# Side-chain substitutions in a minibinder against a DUF2383 protein

The target was a DUF2383 domain-containing protein from Paracoccaceae, and the binder was a 71-residue minibinder. Every structure and binding outcome described here was computed, with no experimental measurement behind it.

Target sequence: MEPNPLHPTLDADPSPTEALSELHTRLLDTVAGFDKALEKAEPDFARIVRAFLDLHRDHANATGDMLARAGHDPGRDGSVFGTVNRGLVEVRSWFDRIDIEQMDALVQAEKHLLEAFDIAIASIADDQRKAALGAMRDAQIALMDQHCPPS

Starting binder: PYYFNYFLIMILLENGAPGIDFSNLSEEVRRALVDSIAYYFGMPPEEVERILREGEDDPERVRRAFEPYLR

In silico complex, binder last:
């Protein structure tokens, strides 16, 4: 089995719980990162960043609920998101200008997240959970279509 | 483990990490940055760290080093 290039810490065939937990953790990282990006975004781009942030928050909550219903802790250990992500204060000067020029980076980050959805959907046999994750994935694609037109 | 978000990492690397004071980052933040990049691009962490240290004052060198991964 080939390694998963997007998630090198996972075995080639992640269990449903491993794949769902990885997706949830990536959603939490995305929420933290987009929240910081929103602070630095010029107003026109900020509206786009906020739309994605709101969606990712909803999806982070939904995937966390899926883990909790399966009897797994949805990543509330220690300081939530870890002190590492909160260390974004140290690096905030790196992001002085976040504007529409960074749309390509946003699109690549969204595609990276869609791959985590794909892995989780492929790993889960339960039709109800698979459909719920599929709906989240479709909502993300729709938001990308709305805001990320061809240039 | 939690990582820096991919969106922020892409922005940073596309610009060659300008304004990174890599040597003065706290050890925790430096490790998280290196580990995040290594995770997303499937690179050895020691190679990521080398690139960032050697290119601390040279954003173009950093951008070129990561360009194959950013496409």
């Amino acid at each position: 089995m080939e390694p998963n290039p997007l998630h090198p810490t996972l075995d080639a065939d992640p269990s449903p719980t491993e794949a769902l937990s990885e997706l949830h953790t990536r959603l939490l990282d995305t929420v933290a990162g987009f929240d910081k990006a929103l602070e630095k975004a010029e107003p026109d781009f900020a509206r786009i960043v906020r739309a994605f942030l709101d969606l990712h928050r909803d999806h982070a909550n939904a995937t966390g609920d899926m883990l909790a219903r399966a009897g797994h802790d949805p990543g509330r250990d220690g300081s939530v998101f870890g002190t590492v992500n909160r260390g974004l204060v140290e690096v905030r000067s790196w992001f002085d200008r976040i504007d529409i020029e960074q749309m390509d980076a946003l699109v690549q980050a969204e595609k990276h997240l869609l791959e985590a959805f794909d892995i989780a959907i492929a790993s889960i046999a339960d039709d109800q959970r698979k459909a719920a994750l599929g709906a989240m994935r479709d909502a993300q694609i729709a938001l990308m279509d709305q805001h990320c037109p061809p240039s | 483990p939690y990582y820096f978000n991919y969106f922020l990492i892409m922005i940073l690397l596309e610009n060659g990490a300008p304004g990174i004071d890599f040597s003065n980052l706290s050890e925790e933040v430096r490790r998280a940055l290196v580990d995040s990049i290594a995770y997303y691009f499937g690179m050895p962490p020691e190679e990521v760290e080398r690139i960032l240290r050697e290119g601390e004052d040279d954003p173009e060198r950093v951008r070129r080093a990561f360009e194959p991964y950013l496409r």

The site was mostly helical, drawing on target segments T25 to A37, V80 to E90 and D104 to H112, along with a loop bearing W94, F95 and I98. The binder's opening loop lay beside target R26 and D29. Its first helix set F7 against target F34, A37, F45, A105 and L106, while its second reached target G87, E90 and, farther along, H7 and P8.

Each design was made from the template, meaning the best design up to that point.

## 1. P1A+L12M+L25M

With P1A+L12M+L25M, predicted binding held steady. In the binder's first helix, M12 kept leucine's contact with target W94, whereas M25, in a loop, only grazed that tryptophan. Binder A1 lost proline's backbone hydrogen bond to target R26, and binder N15 gained a bond to the target W94 backbone. Gains and losses may have balanced. The starting binder remained the template.

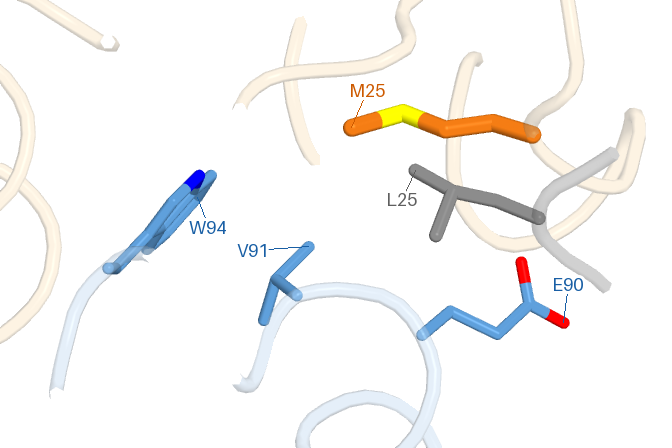
Binder L25M near target E90, V91 and W94, with the old side chain gray, the new one orange and target residues blue. Throughout, dashed lines are the polar contacts of just the one model drawn; only those that persist from model to model count as bonds in the text.

## 2. F7H+L25R

F7H+L25R pushed predicted binding sharply downward. The variant could not be placed reliably on the target, so its contacts were unknown. Binder F7 had occupied a hydrophobic patch and L25 had rested on target W94. Polar replacements probably suited those surfaces poorly, although their separate effects were unresolved. Neither was kept.

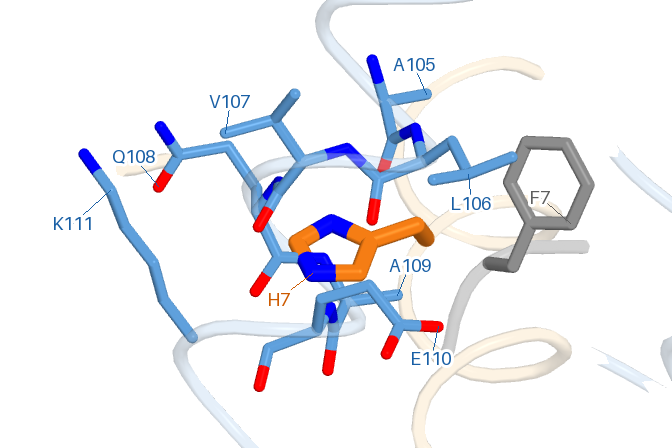
Binder F7H near target A105, L106 and A109, with the variant laid onto the earlier design's pose.

## 3. Y2F+M10R+N15R

The binder received Y2F+M10R+N15R, and the computed outcome was an improvement. In the first helix, N15 had lacked a stable partner, but the longer R15 hydrogen-bonded to target Q102 and the R97 backbone. Binder R10 preserved methionine's packing against target A105 and Q108, as arginine's hydrocarbon stem can. Loop residue 2 moved from target T25, L28 and D29 to T83.

The new hydrogen bonds offered a plausible explanation, though no substitution was isolated. This design became the template.

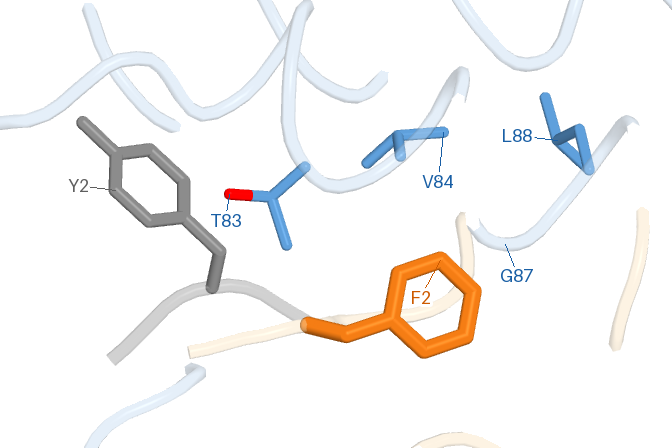
Binder Y2F near target T83, V84, G87 and L88, with the old binder laid onto the new pose.

## 4. R10K+I11Q

Under R10K+I11Q, predicted affinity went down. Binder I11 had fitted against target F95, I98 and Q102, while Q11 retained only F95. Beside it in the first helix, K10 formed a salt bridge with target D104 but let go of Q108. The charge pairing may have been too little to repay the lost packing. The template was unchanged.

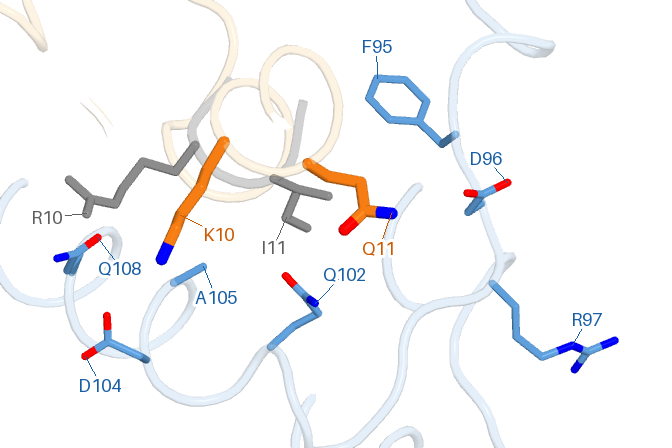
Binder R10K+I11Q near target F95, Q102, D104, A105 and Q108.

## 5. F2L+F4E

When F2L+F4E was tried, modelled binding dropped. In the opening loop, F4 had touched target V91 and W94; E4 kept V91 and paired with target K36. Binder L2 met target D29 and V80 instead of T83. The binder also shifted, and its S26 lost its hydrogen bonds to target E90, so the cost may have extended beyond the altered loop. Both substitutions were discarded.

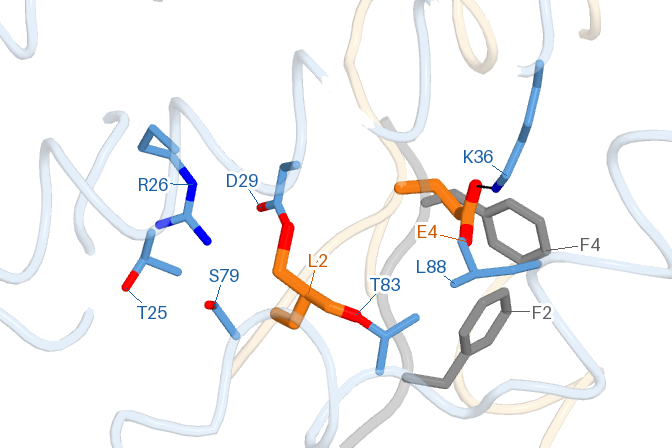
Binder F2L+F4E near target D29, K36 and T83, with the old binder laid onto the new pose.

## 6. Y3F+I11L+Y40L

Y3F+I11L+Y40L drove expected binding far downward. Binder L11 retained target I98 and Q102 but lost F95, suggesting that side-chain shape mattered as well as hydrophobicity. Loop residue 3 still brushed target D29 and V84, and residue 40 in the second helix still met target H112. These modest changes did not explain so large a decline. The template stood.

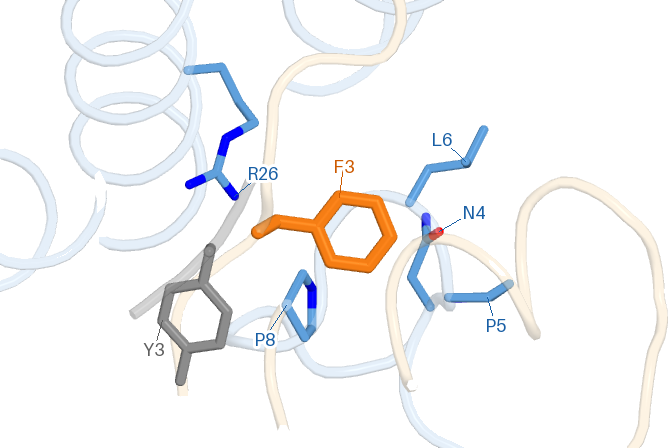
Binder Y3F with target N4, P5, L6, P8 and R26.

## 7. F7Y+S36T+Y39F

The next change was F7Y+S36T+Y39F, and the predicted result was a decline. Binder Y7 kept phenylalanine's neighbors and added a hydrogen bond to the target Q102 backbone. In the second helix, residue 36 stayed off the interface, while F39 lay along target N4 to P8, where tyrosine had made only light contact. Burying a hydroxyl at binder position 7 may have cost more than its bond returned. Nothing was carried forward.

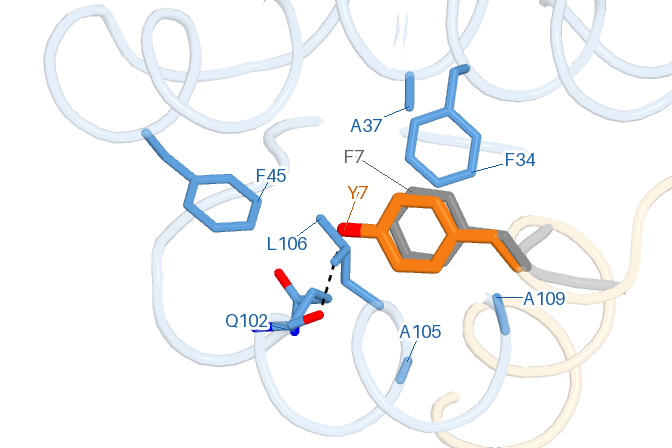
Binder F7Y among target F34, A37, Q102, A105 and L106.

## 8. Y3R+F4Y+N5E

Under Y3R+F4Y+N5E, computed affinity held steady. Binder Y4 preserved the ring's contacts with target V91 and W94 and hydrogen-bonded to the G87 backbone. Binder E5 gave up asparagine's bonds to target D29 but also touched T30 and F34, and binder residue 3 remained peripheral. The opening loop seemed able to trade contacts, and the template was retained.

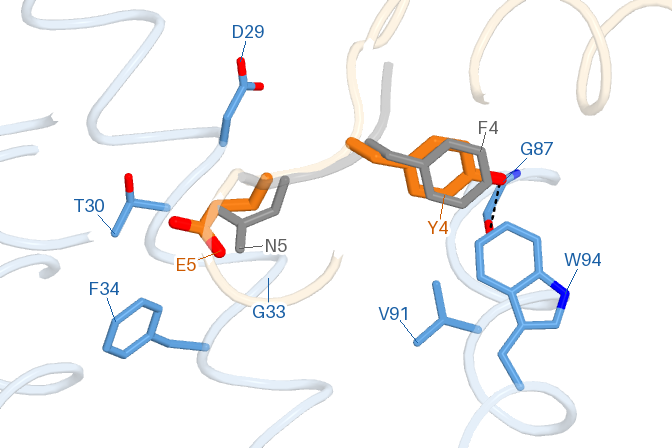
Binder F4Y+N5E near target D29, T30, G87, V91 and W94.

## 9. P1Q+Y39N

With P1Q+Y39N, binding stayed about level in the prediction. Neither proline nor glutamine at the binder's tip engaged the target steadily. Binder Y39 had only skimmed target H7 and P8, so little was probably sacrificed when N39 lost touch with them. The pair was not adopted.

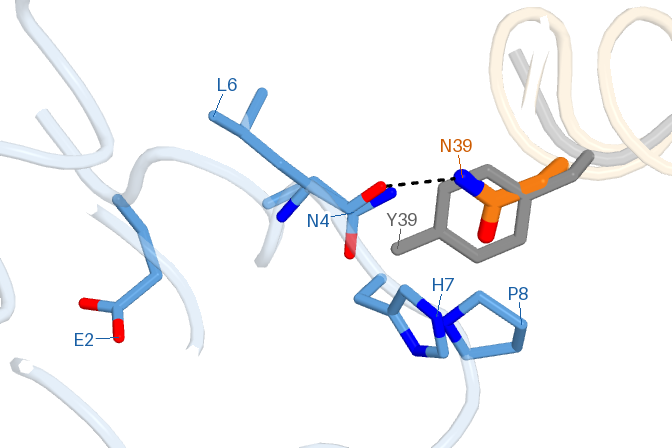
Binder Y39N near target L6, H7 and P8.

## 10. P1Q+Y39F

P1Q+Y39F moved predicted binding essentially nowhere. This time the binder Q1 backbone bonded to target R26, and binder F39 settled more fully against target H7 and P8 than tyrosine had. The template stayed, but the tolerance of Y39F here suggested that design 7 had suffered from another substitution, most plausibly F7Y.

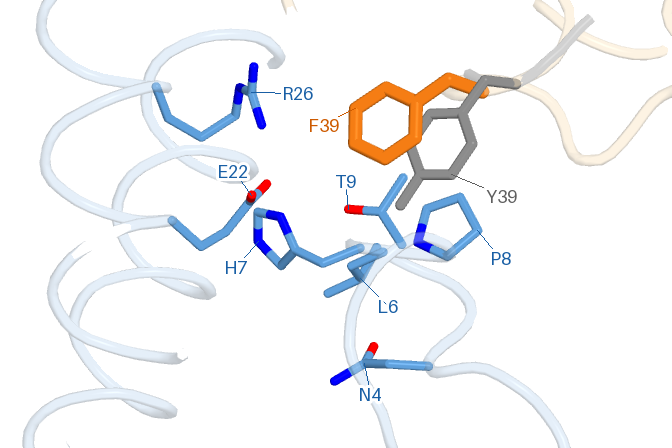
Binder Y39F near target H7, P8, E22 and R26.

## 11. Y3P+L12R+R15F

The binder was given Y3P+L12R+R15F, and the modelled outcome was a steep decline. No trustworthy arrangement of the complex emerged. L12R put a charge where leucine had lain against target W94 and F95, R15F removed the group that bonded to target R97 and Q102, and Y3P restricted the loop backbone. Any of these could have contributed, and all were dropped.

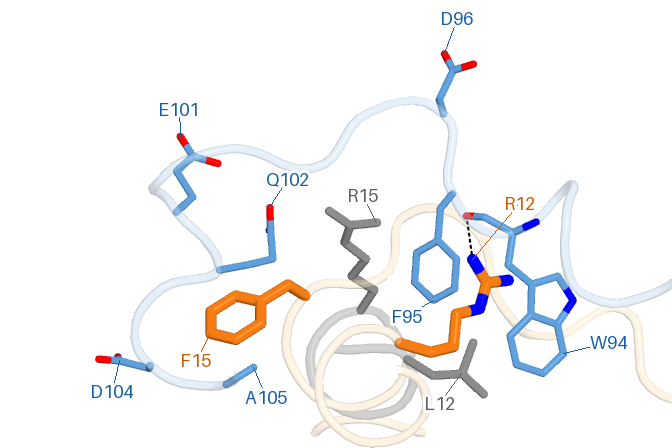
Binder L12R+R15F with target W94, F95, D96 and Q102.

## 12. F2H+V62I

Under F2H+V62I, predicted affinity went up. Where binder F2 had touched target T83, H2 nestled against T25, L28, D29 and V80 and hydrogen-bonded to D29. The backbones of binder P1 and Y3 also regained their bonds to target R26 and D29, respectively.

Histidine offers both a flat ring and polar nitrogens, which plausibly suited this partly acidic patch. Residue 62, in the binder's fourth helix, had no stable target contact before or after, although an indirect effect remained possible. Both substitutions entered the template.

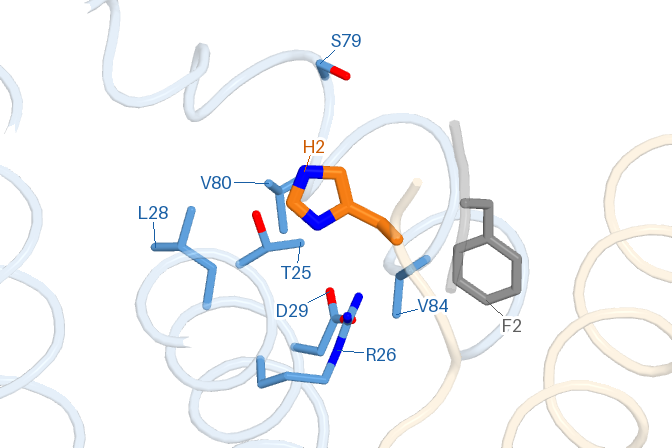
Binder F2H near target T25, L28, D29 and V80, with the old binder laid onto the new pose.

## 13. N5S+Y39I

When N5S+Y39I was tried, computed binding rose. In the template from design 12, binder N5 had hydrogen-bonded to target T30, and binder Y39 to target H7 and E22. Those bonds disappeared: S5 only brushed target D29, T30 and G33, while I39 rested on target P8 and T9.

Meanwhile, binder F7 regained target A109 and binder L8 regained target K36. Smaller flanking side chains may have let the first helix seat better, though neither could be credited alone. This design became the template.

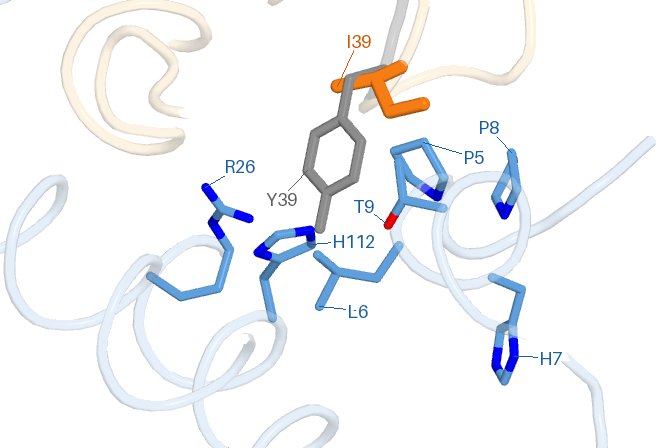
Binder Y39I near target H7, P8, T9 and H112.

## 14. E14K+P44D

E14K+P44D left expected binding where it was. In the first helix, E14 had sat near the similarly charged target D104; K14 removed that pairing but scarcely reached target E101 and Q102. Binder R15 lost its bond to target Q102, perhaps cancelling any relief. Loop residue 44 of the binder stayed off the interface. Neither substitution was kept.

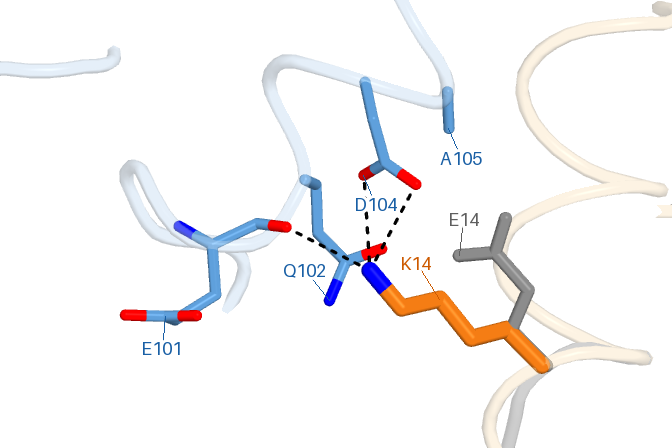
Binder E14K near target E101, Q102, D104 and A105.

## 15. L12F+S26K

The substitutions L12F+S26K were made, with no appreciable change in predicted binding. Binder F12 covered target W94 and F95 as leucine had, consistent with a surface that accepted several hydrophobic shapes. In the binder's loop, K26 lay against target E90 without serine's hydrogen bonds, and the opposite charges formed no salt bridge. The template was unchanged.

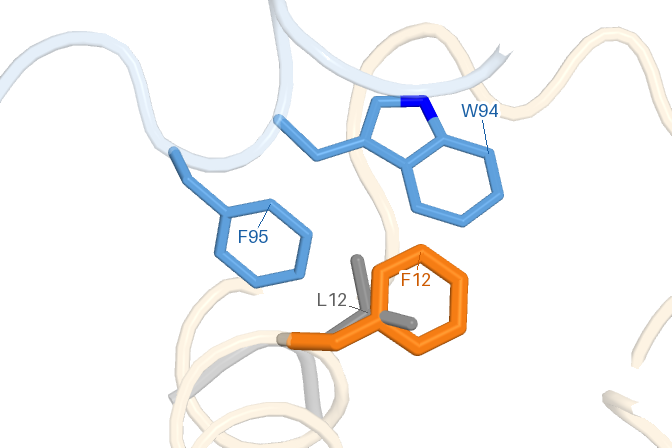
Binder L12F beside target W94 and F95.

## 16. L8Q+Y40M+F41E

Under L8Q+Y40M+F41E, modelled affinity fell sharply. Binder Q8 kept leucine's contacts with target G33 and F95 but lost K36, and it brought an amide into largely nonpolar surroundings. In the second helix, M40 lost tyrosine's contact with target H112. Binder residue 41 had no steady target partner in either form, though a charge there might have disturbed the binder's own fold. The set was discarded.

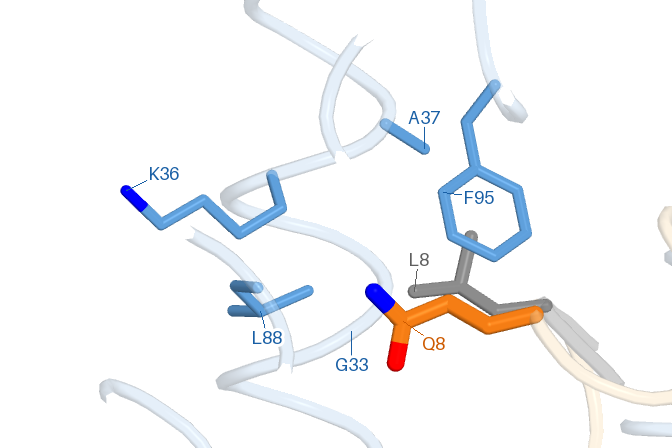
Binder L8Q near target G33, K36, A37 and F95.

## 17. Y3L+F7S

With Y3L+F7S, predicted binding dropped steeply. Binder F7 had spanned target F34, A37, A105, L106 and A109, whereas S7 reached only F34, probably leaving the pocket underfilled. The binder changed position, and its residue 3 abandoned target R26 and D29 for F81. The template was retained.

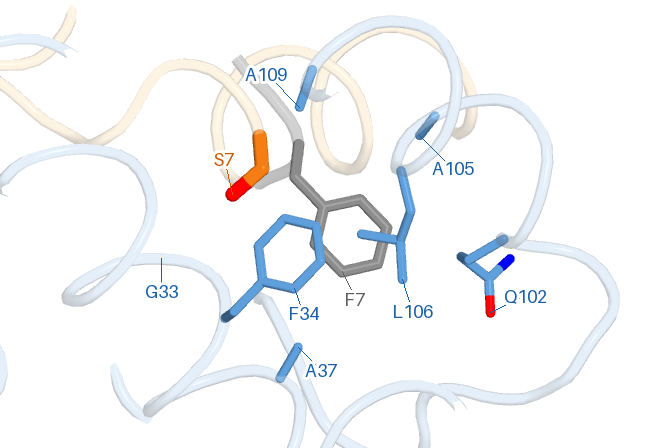
Binder F7S among target F34, A37, A105, L106 and A109.

## 18. F7L+R10I+E28P

F7L+R10I+E28P pushed computed binding downward. Binder L7 remained hydrophobic but no longer reached target A37 or A109, and binder I10 lost target Q108. In the second helix, P28 gave up glutamate's hydrogen bond to target T83 and salt bridge with R86. Each substitution removed contacts, so the cost may have been shared. None was kept.

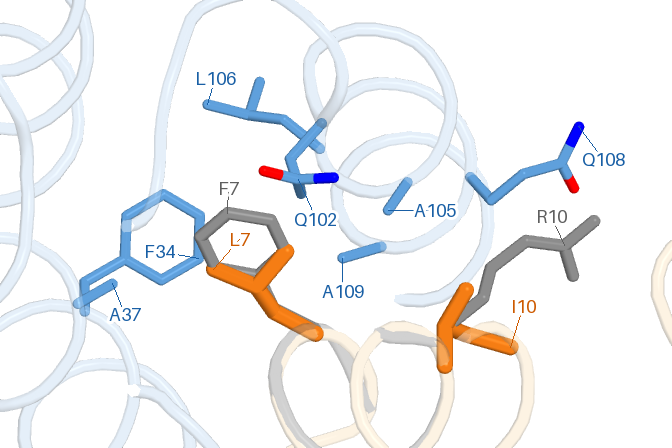
Binder F7L+R10I near target F34, A37, A105, Q108 and A109.

## The resulting binder and what the target favored

Design 13 was the best overall, with a confidently modelled interface and far better predicted binding than the start. Its net substitutions were Y2H+N5S+M10R+N15R+Y39I+V62I.

Final binder: PHYFSYFLIRILLERGAPGIDFSNLSEEVRRALVDSIAIYFGMPPEEVERILREGEDDPERIRRAFEPYLR

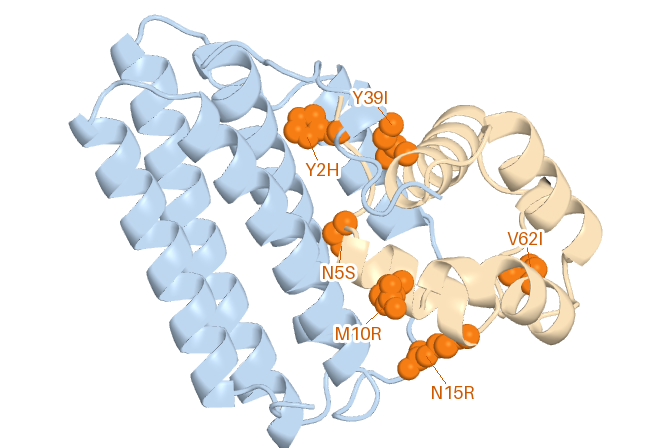
The whole final complex, with the target pale blue, the binder pale orange and side chains that differ from the start as orange spheres.

Because substitutions always came in groups, preferences at single positions remained inferences. The predictions favored an interface carried by the binder's first helix, with phenylalanine at position 7 between target F34, A37, A105 and L106, leucine at 8, and isoleucine at 11 against target F95 and I98. Binder position 12 accepted leucine, methionine or phenylalanine against target W94. Arginine appeared to suit binder position 10 for packing and position 15 for hydrogen bonding.

Around that core, the favored binder had histidine at 2 beside target D29, an aromatic ring at 4, serine at 5 together with isoleucine at 39, glutamate at 28 facing target R86, and tyrosine at 40 against target H112. Binder positions 1, 14, 26 and 44 tolerated the replacements tried.

The predictions disfavored designs that replaced binder F7, I11 or Y40, even with other hydrophobic residues, or that put polar or charged side chains at 8 or 12. Added salt bridges or hydrogen bonds did not rescue predicted binding in designs that altered F7 or I11, so close hydrophobic fit appeared to come first, with polar contacts best placed around its edge.